# Shaping a minibinder for a mycobacterial Orf172 domain protein

A tyrosine on one of the target's helices marks this binding site, with several arginines and a few aspartates around it. The target is a bacteriophage T5 Orf172 DNA-binding domain-containing protein from Mycobacteriaceae, and its designed partner is a 71-residue minibinder. Every structure and binding effect described here is computed rather than measured.

Target sequence: MAIDKDLILVRIQELAAANGGKPPGRERFATETGISDSTWRGRYWITWSEAVAEAGFAPNVMNIQKLDDDSLLRELALVTRRLGRFPTDAHLRMERRNNPDFPSEKVFANRLGKKANQVARLRAFTQSIDGFADVLEILVHEQVADQKLSDTTSDDTHGYVYMIRSGKYYKVGFASHVGRREYEIGLQLPERVELIHSFATDDPAGIERYWHQRFRDRRRNGEWFLLSAADIAAFKRRRKFM

Starting binder: MSFYERVFRSALRYYAASNLSRYRLGGRLPREVPESDVDRILRTVPRSELRRWLRDNGYDEYDLRHFAPFV

Modelled complex:
């Protein structure tokens, strides 16, 4: 079966017509048509942007940029729905690890700005598009909770306890932050490390010690543990501020 | 104070913050709940209500067993 250049261009135009005149991104095109990237890449075009342009959707840079931004915002909305919270950069890196076509965390930062602006843009997006009322509720709830986490003394501490996985081993750690820093905990995760769960606490060091004591029979190397499914489930049940 | 007692009292501060209107704690964050209010909760809240709340909020039988000396 030979899929020629013109067939691909027609399919781009058809998907754009079905999407309010907005051409599909590379991933959506492959999903909707079944035509893989290898069919066109290096044969007809080097980049997908070239194909979209030839299909007649360039040179309006504003429209192309808006399409890309809406695509990123949709991805953020879906991740937010799945997680029940706005994603950290660690969450975004994990998404990309599981799906190499998922944008890097740098793409979100470069196109949408800092986390505060990403949240604001996502809120506006979910208000303007039907089908994301649940995501909007999550974002509003997080904003109210974040505003209530105020520092009433200069020596008050507030932070997170987290569990990460590397291979078959698990680590429980904590991060102490003052104010509105909880969205940044995952930014420091090295490659090949998965965030399993985290929760806020007023005593991050004490809660971390509790879990180390609770898991002490599972310790293998320093602060790394070989946890059972029941151990992991016990940690994941901590879903609220503690 | 043992670390189990510390964890238990942290859970009670969270309980207090989650039930502010009922206990008249007035918009407090968990870290703002005084130890005297934690002690008052222990004296006044039915143990069955506290245990139920703890279970609903991710505390399991391991936690409850280790918290028992402080109830």
């Amino acid at each position: 079966m030979a899929i020629d250049k013109d067939l691909i261009l027609v399919r781009i135009q058809e998907l754009a017509a079905a999407n309010g005149g907005k051409p599909p991104g590379r991933e959506r095109f492959a999903t909707e048509t079944g035509i893989s990237d290898s069919t066109w890449r290096g044969r007809y075009w080097i980049t997908w942007s070239e194909a979209v342009a030839e299909a007649g959707f360039a040179p309006n840079v504003m429209n192309i940029q808006k399409l890309d931004d809406d695509s990123l915002l949709r991805e953020l909305a879906l991740v937010t729905r799945r997680l029940g919270r706005f994603p950290t950069d660690a969450h975004l890196r994990m998404e990309r690890r599981n799906n190499p076509d998922f944008p890097s965390e740098k793409v979100f930062a470069n196109r949408l700005g800092k986390k505060a602006n990403q949240v604001a843009r996502l809120r506006a997006f979910t208000q303007s598009i039907d089908g994301f009322a649940d995501v909007l509720e999550i974002l509003v709830h997080e904003q109210v909770a974040d505003q209530k986490l105020s520092d009433t003394t200069s020596d008050d501490t507030h932070g997170y306890v987290y569990m990460i996985r590397s291979g078959k081993y698990y680590k429980v750690g904590f991060a102490s932050h003052v104010g509105r820093r909880e969205y940044e905990i995952g930014l420091q995760l090295p490659e090949r490390v998965e965030l399993i769960h985290s929760f806020a606490t007023d005593d991050p060091a004490g809660i971390e010690r509790y879990w180390h004591q609770r898991f002490r029979d599972r310790r293998r190397n320093g602060e790394w543990f070989l946890l059972s499914a029941a151990d992991i489930a016990a940690f994941k049940r901590r879903r609220k501020f503690m | 104070m043992s670390f189990y007692e510390r964890v238990f009292r942290s859970a009670l501060r969270y309980y207090a913050a989650s039930n502010l209107s009922r206990y008249r704690l007035g918009g407090r964050l968990p870290r703002e709940v005084p130890e005297s209010d934690v002690d008052r909760i222990l004296r006044t809240v039915p143990r069955s209500e506290l245990r139920r709340w703890l279970r609903d909020n991710g505390y399991d039988e391991y936690d409850l067993r280790h918290f028992a000396p402080f109830v």

Mutations always refer to the binder. Each variant is built on the running best, initially the starting binder, and compared with it.

## Helix 4, helix 1 and a binder loop

Does p.Pro30Ala + p.Glu32Ser + p.Tyr62Glu at least match the running best? No, it is predicted to fall far short. In the starting binder, Tyr62 of helix 4 rests against target Tyr210 and Arg214, while in the loop Pro30 grazes target Asp202 and Glu32 has no lasting contact. The variant cannot be placed reliably on the target. Losing Tyr62 is the likeliest cause, though this combination cannot establish that.

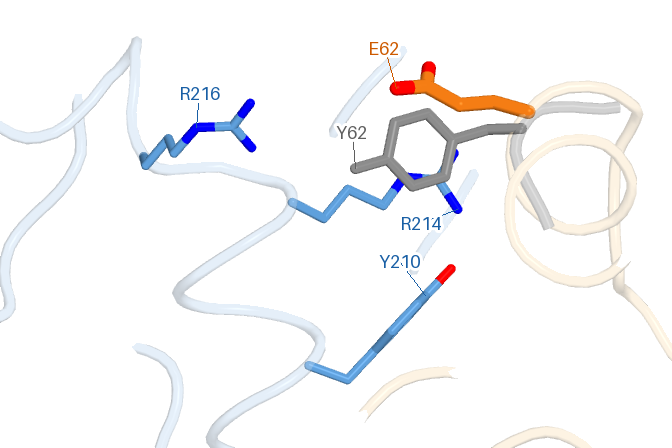
The p.Tyr62Glu site overlaid on the earlier pose, with the old side chain gray, the new one orange, and target Tyr210, Arg214 and Arg216 blue. Throughout, dashed lines are the polar contacts of just the one model drawn; the text counts only contacts that most of the models share.

Is complex formation favoured or disfavoured by p.Arg13Met? Neither; predicted binding is about the same. Binder Arg13, on helix 1, forms a salt bridge with target Asp202, whereas methionine finds no steady partner. Binder Ser10 also loses its hydrogen bond to Asp202, and binder Val7 its contact with target Ile207. These interactions seem to add little here, and Arg13 stays.

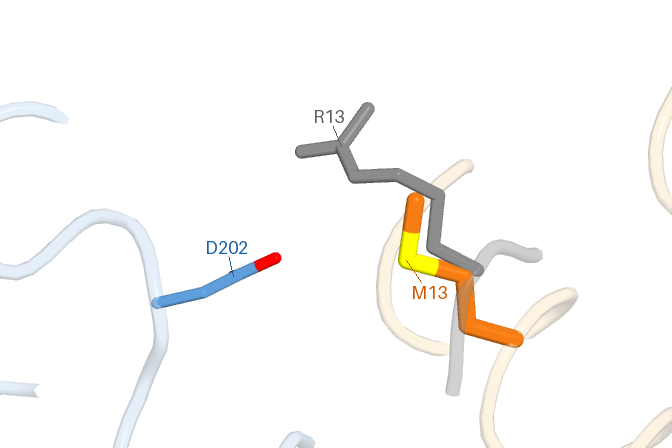
The p.Arg13Met site beside target Asp202.

Is the interaction likely to be reinforced by p.Arg28Leu? No, it is predicted to stay much as it is. This loop arginine has no consistent target contact. Leucine meets target Ala90, but the binder also shifts its position, so the contact is not a simple addition to the old interface. The mutation is not kept.

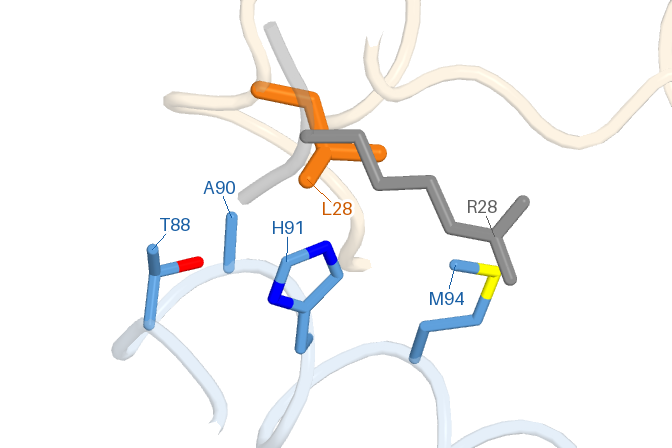
The p.Arg28Leu site near target Thr88, Ala90, His91 and Met94, with the old binder overlaid on the new pose.

True or false: with p.Tyr62Glu alone, the binder holds the target less tightly than the running best does? True, far less tightly in the prediction. The ring that lay against target Tyr210 and Arg214 is gone, and no dependable binding arrangement emerges. A smaller, charged side chain probably replaces that broad surface poorly. This mutation is enough to cause a large loss without the loop changes.

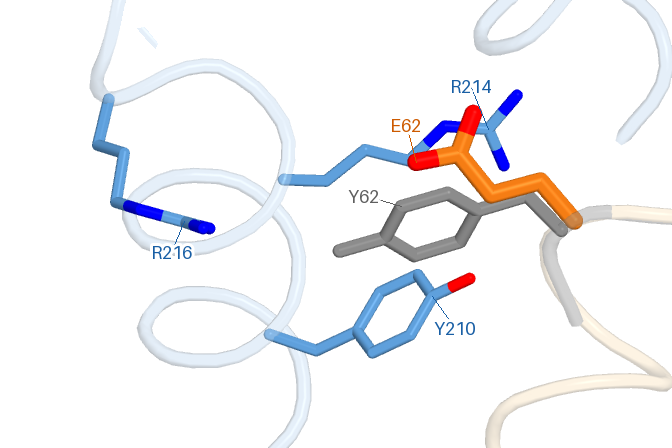
The p.Tyr62Glu site with target Tyr210, Arg214 and Arg216.

## The start of helix 1

Does p.Phe3Val gain or lose affinity for the target? It gains a great deal of predicted affinity and becomes the running best. Binder Phe3 touches target Tyr210 and Gln213; valine keeps both and also reaches target Arg209. The compact, branched side chain may let helix 1 settle more snugly against the target helix.

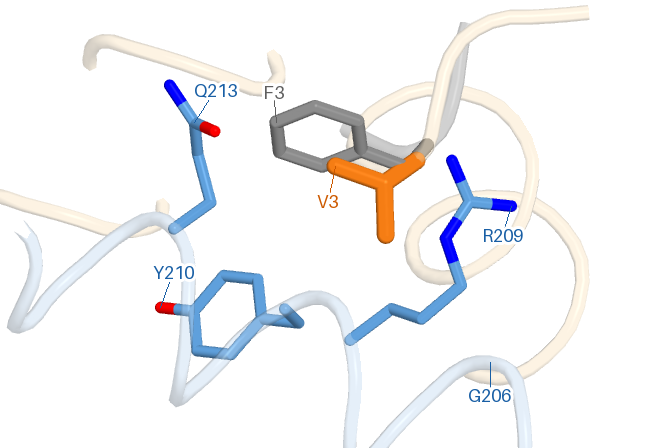
The p.Phe3Val site with target Gly206, Arg209, Tyr210 and Gln213.

With that as the bar, does p.Val3Pro clear it? No, its modelled binding falls short, and Val3 stays. Proline still touches target Tyr210 but gives up Arg209 and Gln213. Small size alone appears insufficient: proline's side chain curls back onto its own backbone and probably cannot fill the space as valine does.

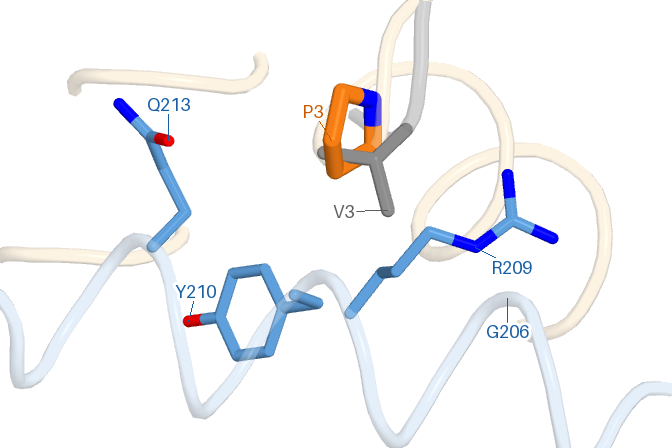
The p.Val3Pro site with target Gly206, Arg209, Tyr210 and Gln213.

## Around target Arg214 and Tyr210

Does p.Asp60Asn favour or disfavour the complex? The complex is predicted to be strongly disfavoured. Binder Asp60, in the loop before helix 4, forms a salt bridge with target Arg214, and with asparagine the binder's placement becomes uncertain. Asparagine has nearly the same shape but is neutral, which points to the negative charge as the useful feature.

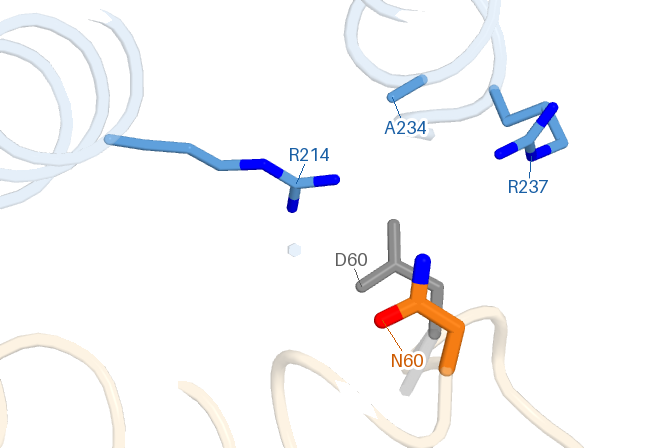
The p.Asp60Asn site overlaid on the earlier pose, with target Arg214, Ala234 and Arg237.

Now that the binder carries Val3, is p.Tyr62Glu likely to reinforce the interaction? No, it is expected to undermine it. This time glutamate lies against target Arg214 and forms a salt bridge with it, but loses tyrosine's contact with target Tyr210. Binder His66 picks up a contact with Tyr210, while Val3 loses target Gln213. The new charge pair apparently cannot repay the lost aromatic packing.

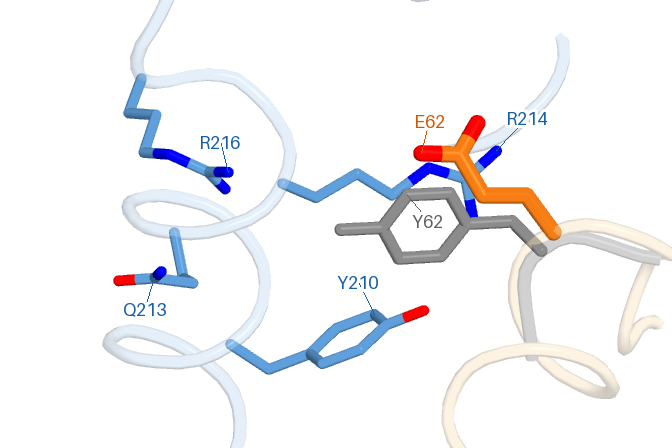
The p.Tyr62Glu site with target Tyr210, Gln213, Arg214 and Arg216.

True or false: p.Tyr4Leu binds less tightly than the running best? True, its computed binding is weaker. Binder Tyr4, on helix 1, contacts target Tyr210 and Gln213, whereas leucine reaches only Tyr210. Leucine may simply fit this spot less well, which need not mean that a ring is required.

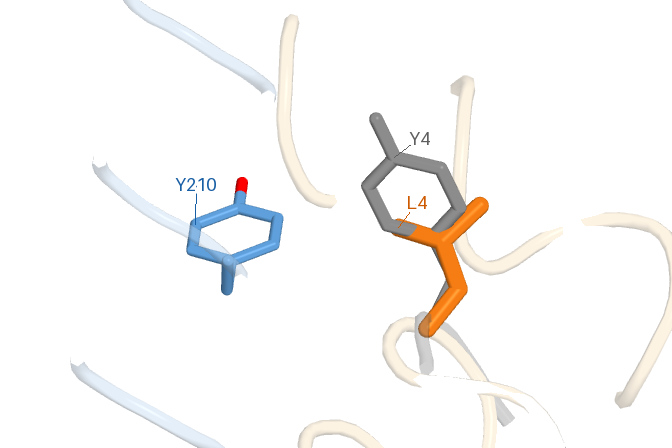
The p.Tyr4Leu site beside target Tyr210, with the old binder overlaid on the new pose.

Is affinity gained or lost with p.Asp63Pro? Predicted affinity drops sharply. Binder Asp63 hydrogen-bonds to target Tyr210 and forms salt bridges with target Arg214 and Arg238; the proline variant yields no trustworthy model of the complex. Proline's side chain can make none of those bonds and may also distort helix 4.

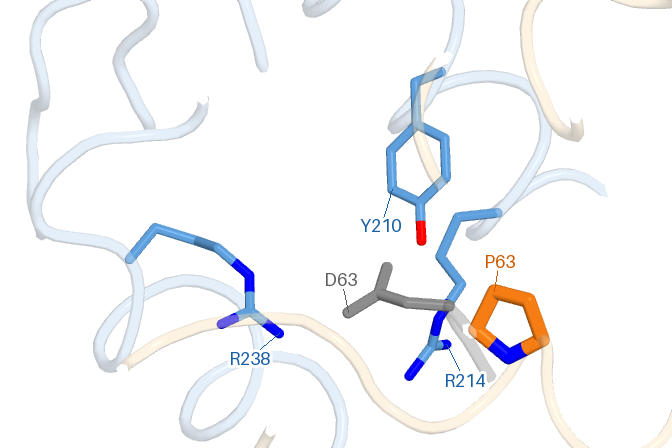
The p.Asp63Pro site with target Tyr210, Arg214 and Arg238.

## Across the binder's helices and loops

Is p.Val7Met + p.Tyr14Phe + p.Gly58Gln at least as good as the running best, still the p.Phe3Val design? No, it is predicted to be far worse. On helix 1, Met7 touches target Ile207 and Tyr210 as valine did, while Phe14 only brushes target Phe241, against which tyrosine had packed. In the loop, Gly58 skims target Arg238 and Met242; Gln58 lies against Arg238, makes a backbone hydrogen bond to it, and hydrogen-bonds to the backbone of target Arg239. These contacts do not explain so large a loss.

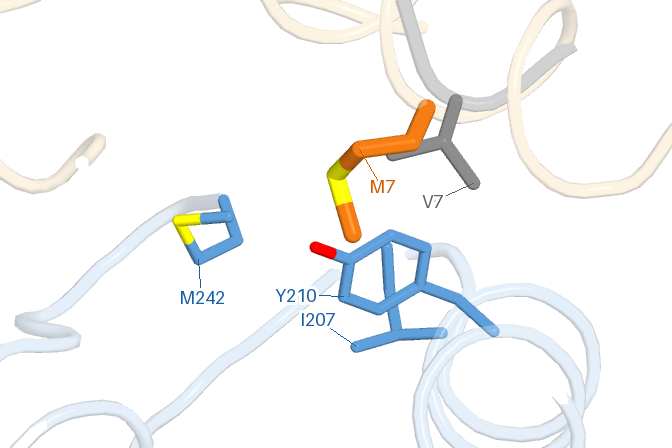
The p.Val7Met site with target Ile207, Tyr210 and Met242, the old binder overlaid on the new pose.

Is complex formation helped or hindered by p.Val3Phe + p.Asn57Glu + p.Tyr62Glu? It is greatly hindered in the prediction. Beforehand, binder Val3 sits against target Arg209, Tyr210 and Gln213, Asn57 of helix 3 makes a backbone hydrogen bond to target Arg239, and Tyr62 covers target Tyr210 and Arg214. Afterwards, the binder has no clear placement. This echoes the earlier pairing of Phe3 with Glu62 and leaves the effect of Glu57 unknown.

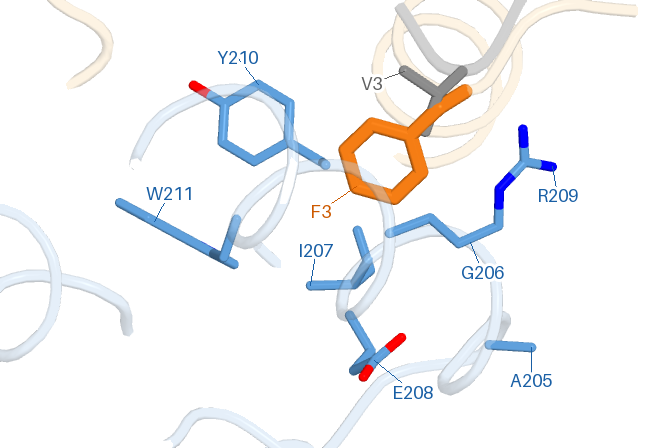
The p.Val3Phe site overlaid on the earlier pose, with target residues including Gly206, Arg209 and Tyr210.

Is p.Pro30Trp + p.Tyr62Ser + p.Asp63Gln likely to strengthen the interaction? No, it is expected to weaken it severely. In the running best, Pro30 leans on target Phe241, while Tyr62 and Asp63 together engage target Tyr210, Arg214 and Arg238. The variant's contacts cannot be assigned with confidence. Removing both ring and charge from helix 4 is a plausible cause, though the bulky tryptophan may contribute.

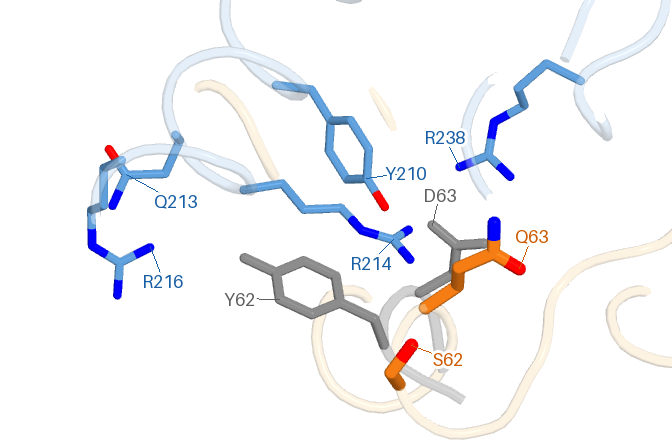
The p.Tyr62Ser + p.Asp63Gln sites overlaid on the earlier pose, with target residues including Tyr210, Arg214 and Arg238.

True or false: p.Tyr4Pro + p.Val7Ala + p.Val71Leu binds less tightly than the running best? False; it is predicted to bind more tightly, and all three mutations are carried forward. Pro4 only skims target Tyr210 and Gln213, where tyrosine had packed. Ala7 keeps target Tyr210 but loses Ile207, and neither side chain at terminal position 71 holds a target contact. Elsewhere, binder Leu29 now meets target His158, and binder Phe67 meets Tyr210. Smaller side chains on helix 1 may let the binder reseat, and proline is often tolerated in a helix's first turn, but no single mutation can be credited.

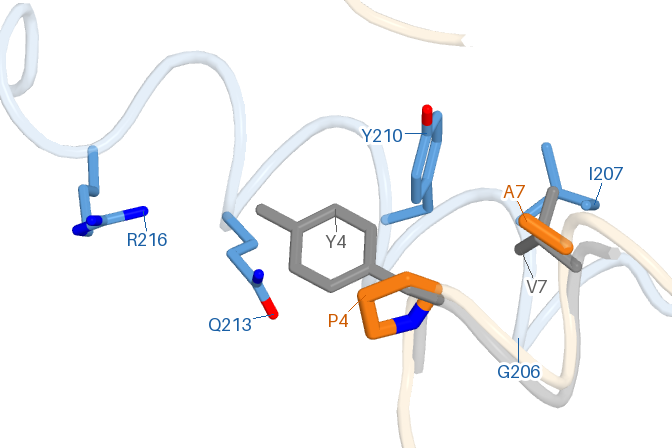
The p.Tyr4Pro + p.Val7Ala sites with target residues including Ile207, Tyr210 and Gln213.

Does p.Val3Glu + p.Arg31Leu + p.Asp63Leu gain or lose affinity? It loses heavily in the prediction and is not kept. The mutations put a charge where Val3 nestles against target Arg209, Tyr210 and Gln213, remove the loop arginine resting on target Asp156, and replace the aspartate bonded to target Tyr210, Arg214 and Arg238. No convincing complex results. Leucine's inability to pair with arginines is a reasonable suspect, but the effects cannot be separated.

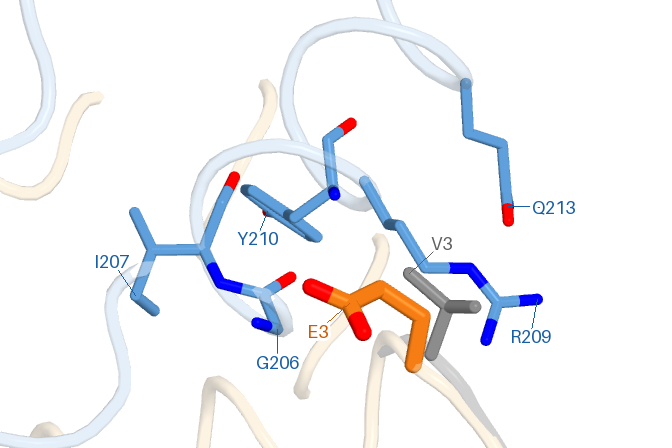
The p.Val3Glu site overlaid on the earlier pose, with target residues including Arg209, Tyr210 and Gln213.

## The whole interface

The best design overall carries p.Phe3Val + p.Tyr4Pro + p.Val7Ala + p.Val71Leu. Its predicted binding is far better than the starting binder's, and its interface is modelled with confidence.

Its sequence: MSVPERAFRSALRYYAASNLSRYRLGGRLPREVPESDVDRILRTVPRSELRRWLRDNGYDEYDLRHFAPFL

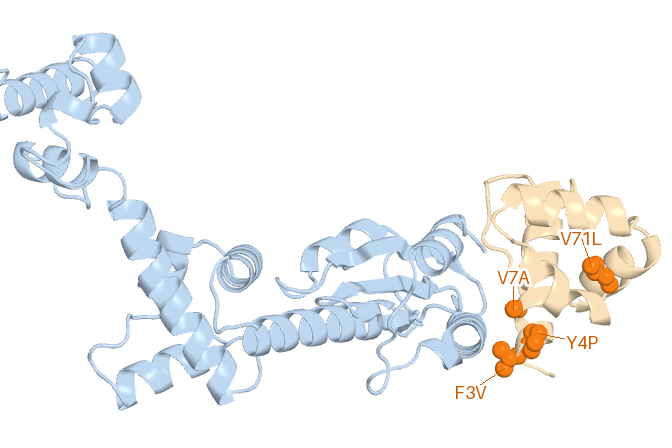
The whole complex, with the target pale blue, the binder pale orange, and side chains that differ from the start as orange spheres.

What does this target want from a binder? The predictions favour enclosing target Tyr210 with helices 1 and 4 while offering negative charge to the nearby arginines. On the binder, that means aspartates at 60 and 63, an aromatic tyrosine at 62, and a compact, branched valine at 3. Pro4 and Ala7 are favoured as a set with Leu71, whereas the salt bridge from Arg13 appears dispensable.

The predictions argue against phenylalanine or proline at binder position 3, leucine at 4, neutralising Asp60, or putting proline at 63. They also disfavour trading the ring at 62 for glutamate, even when that creates a salt bridge.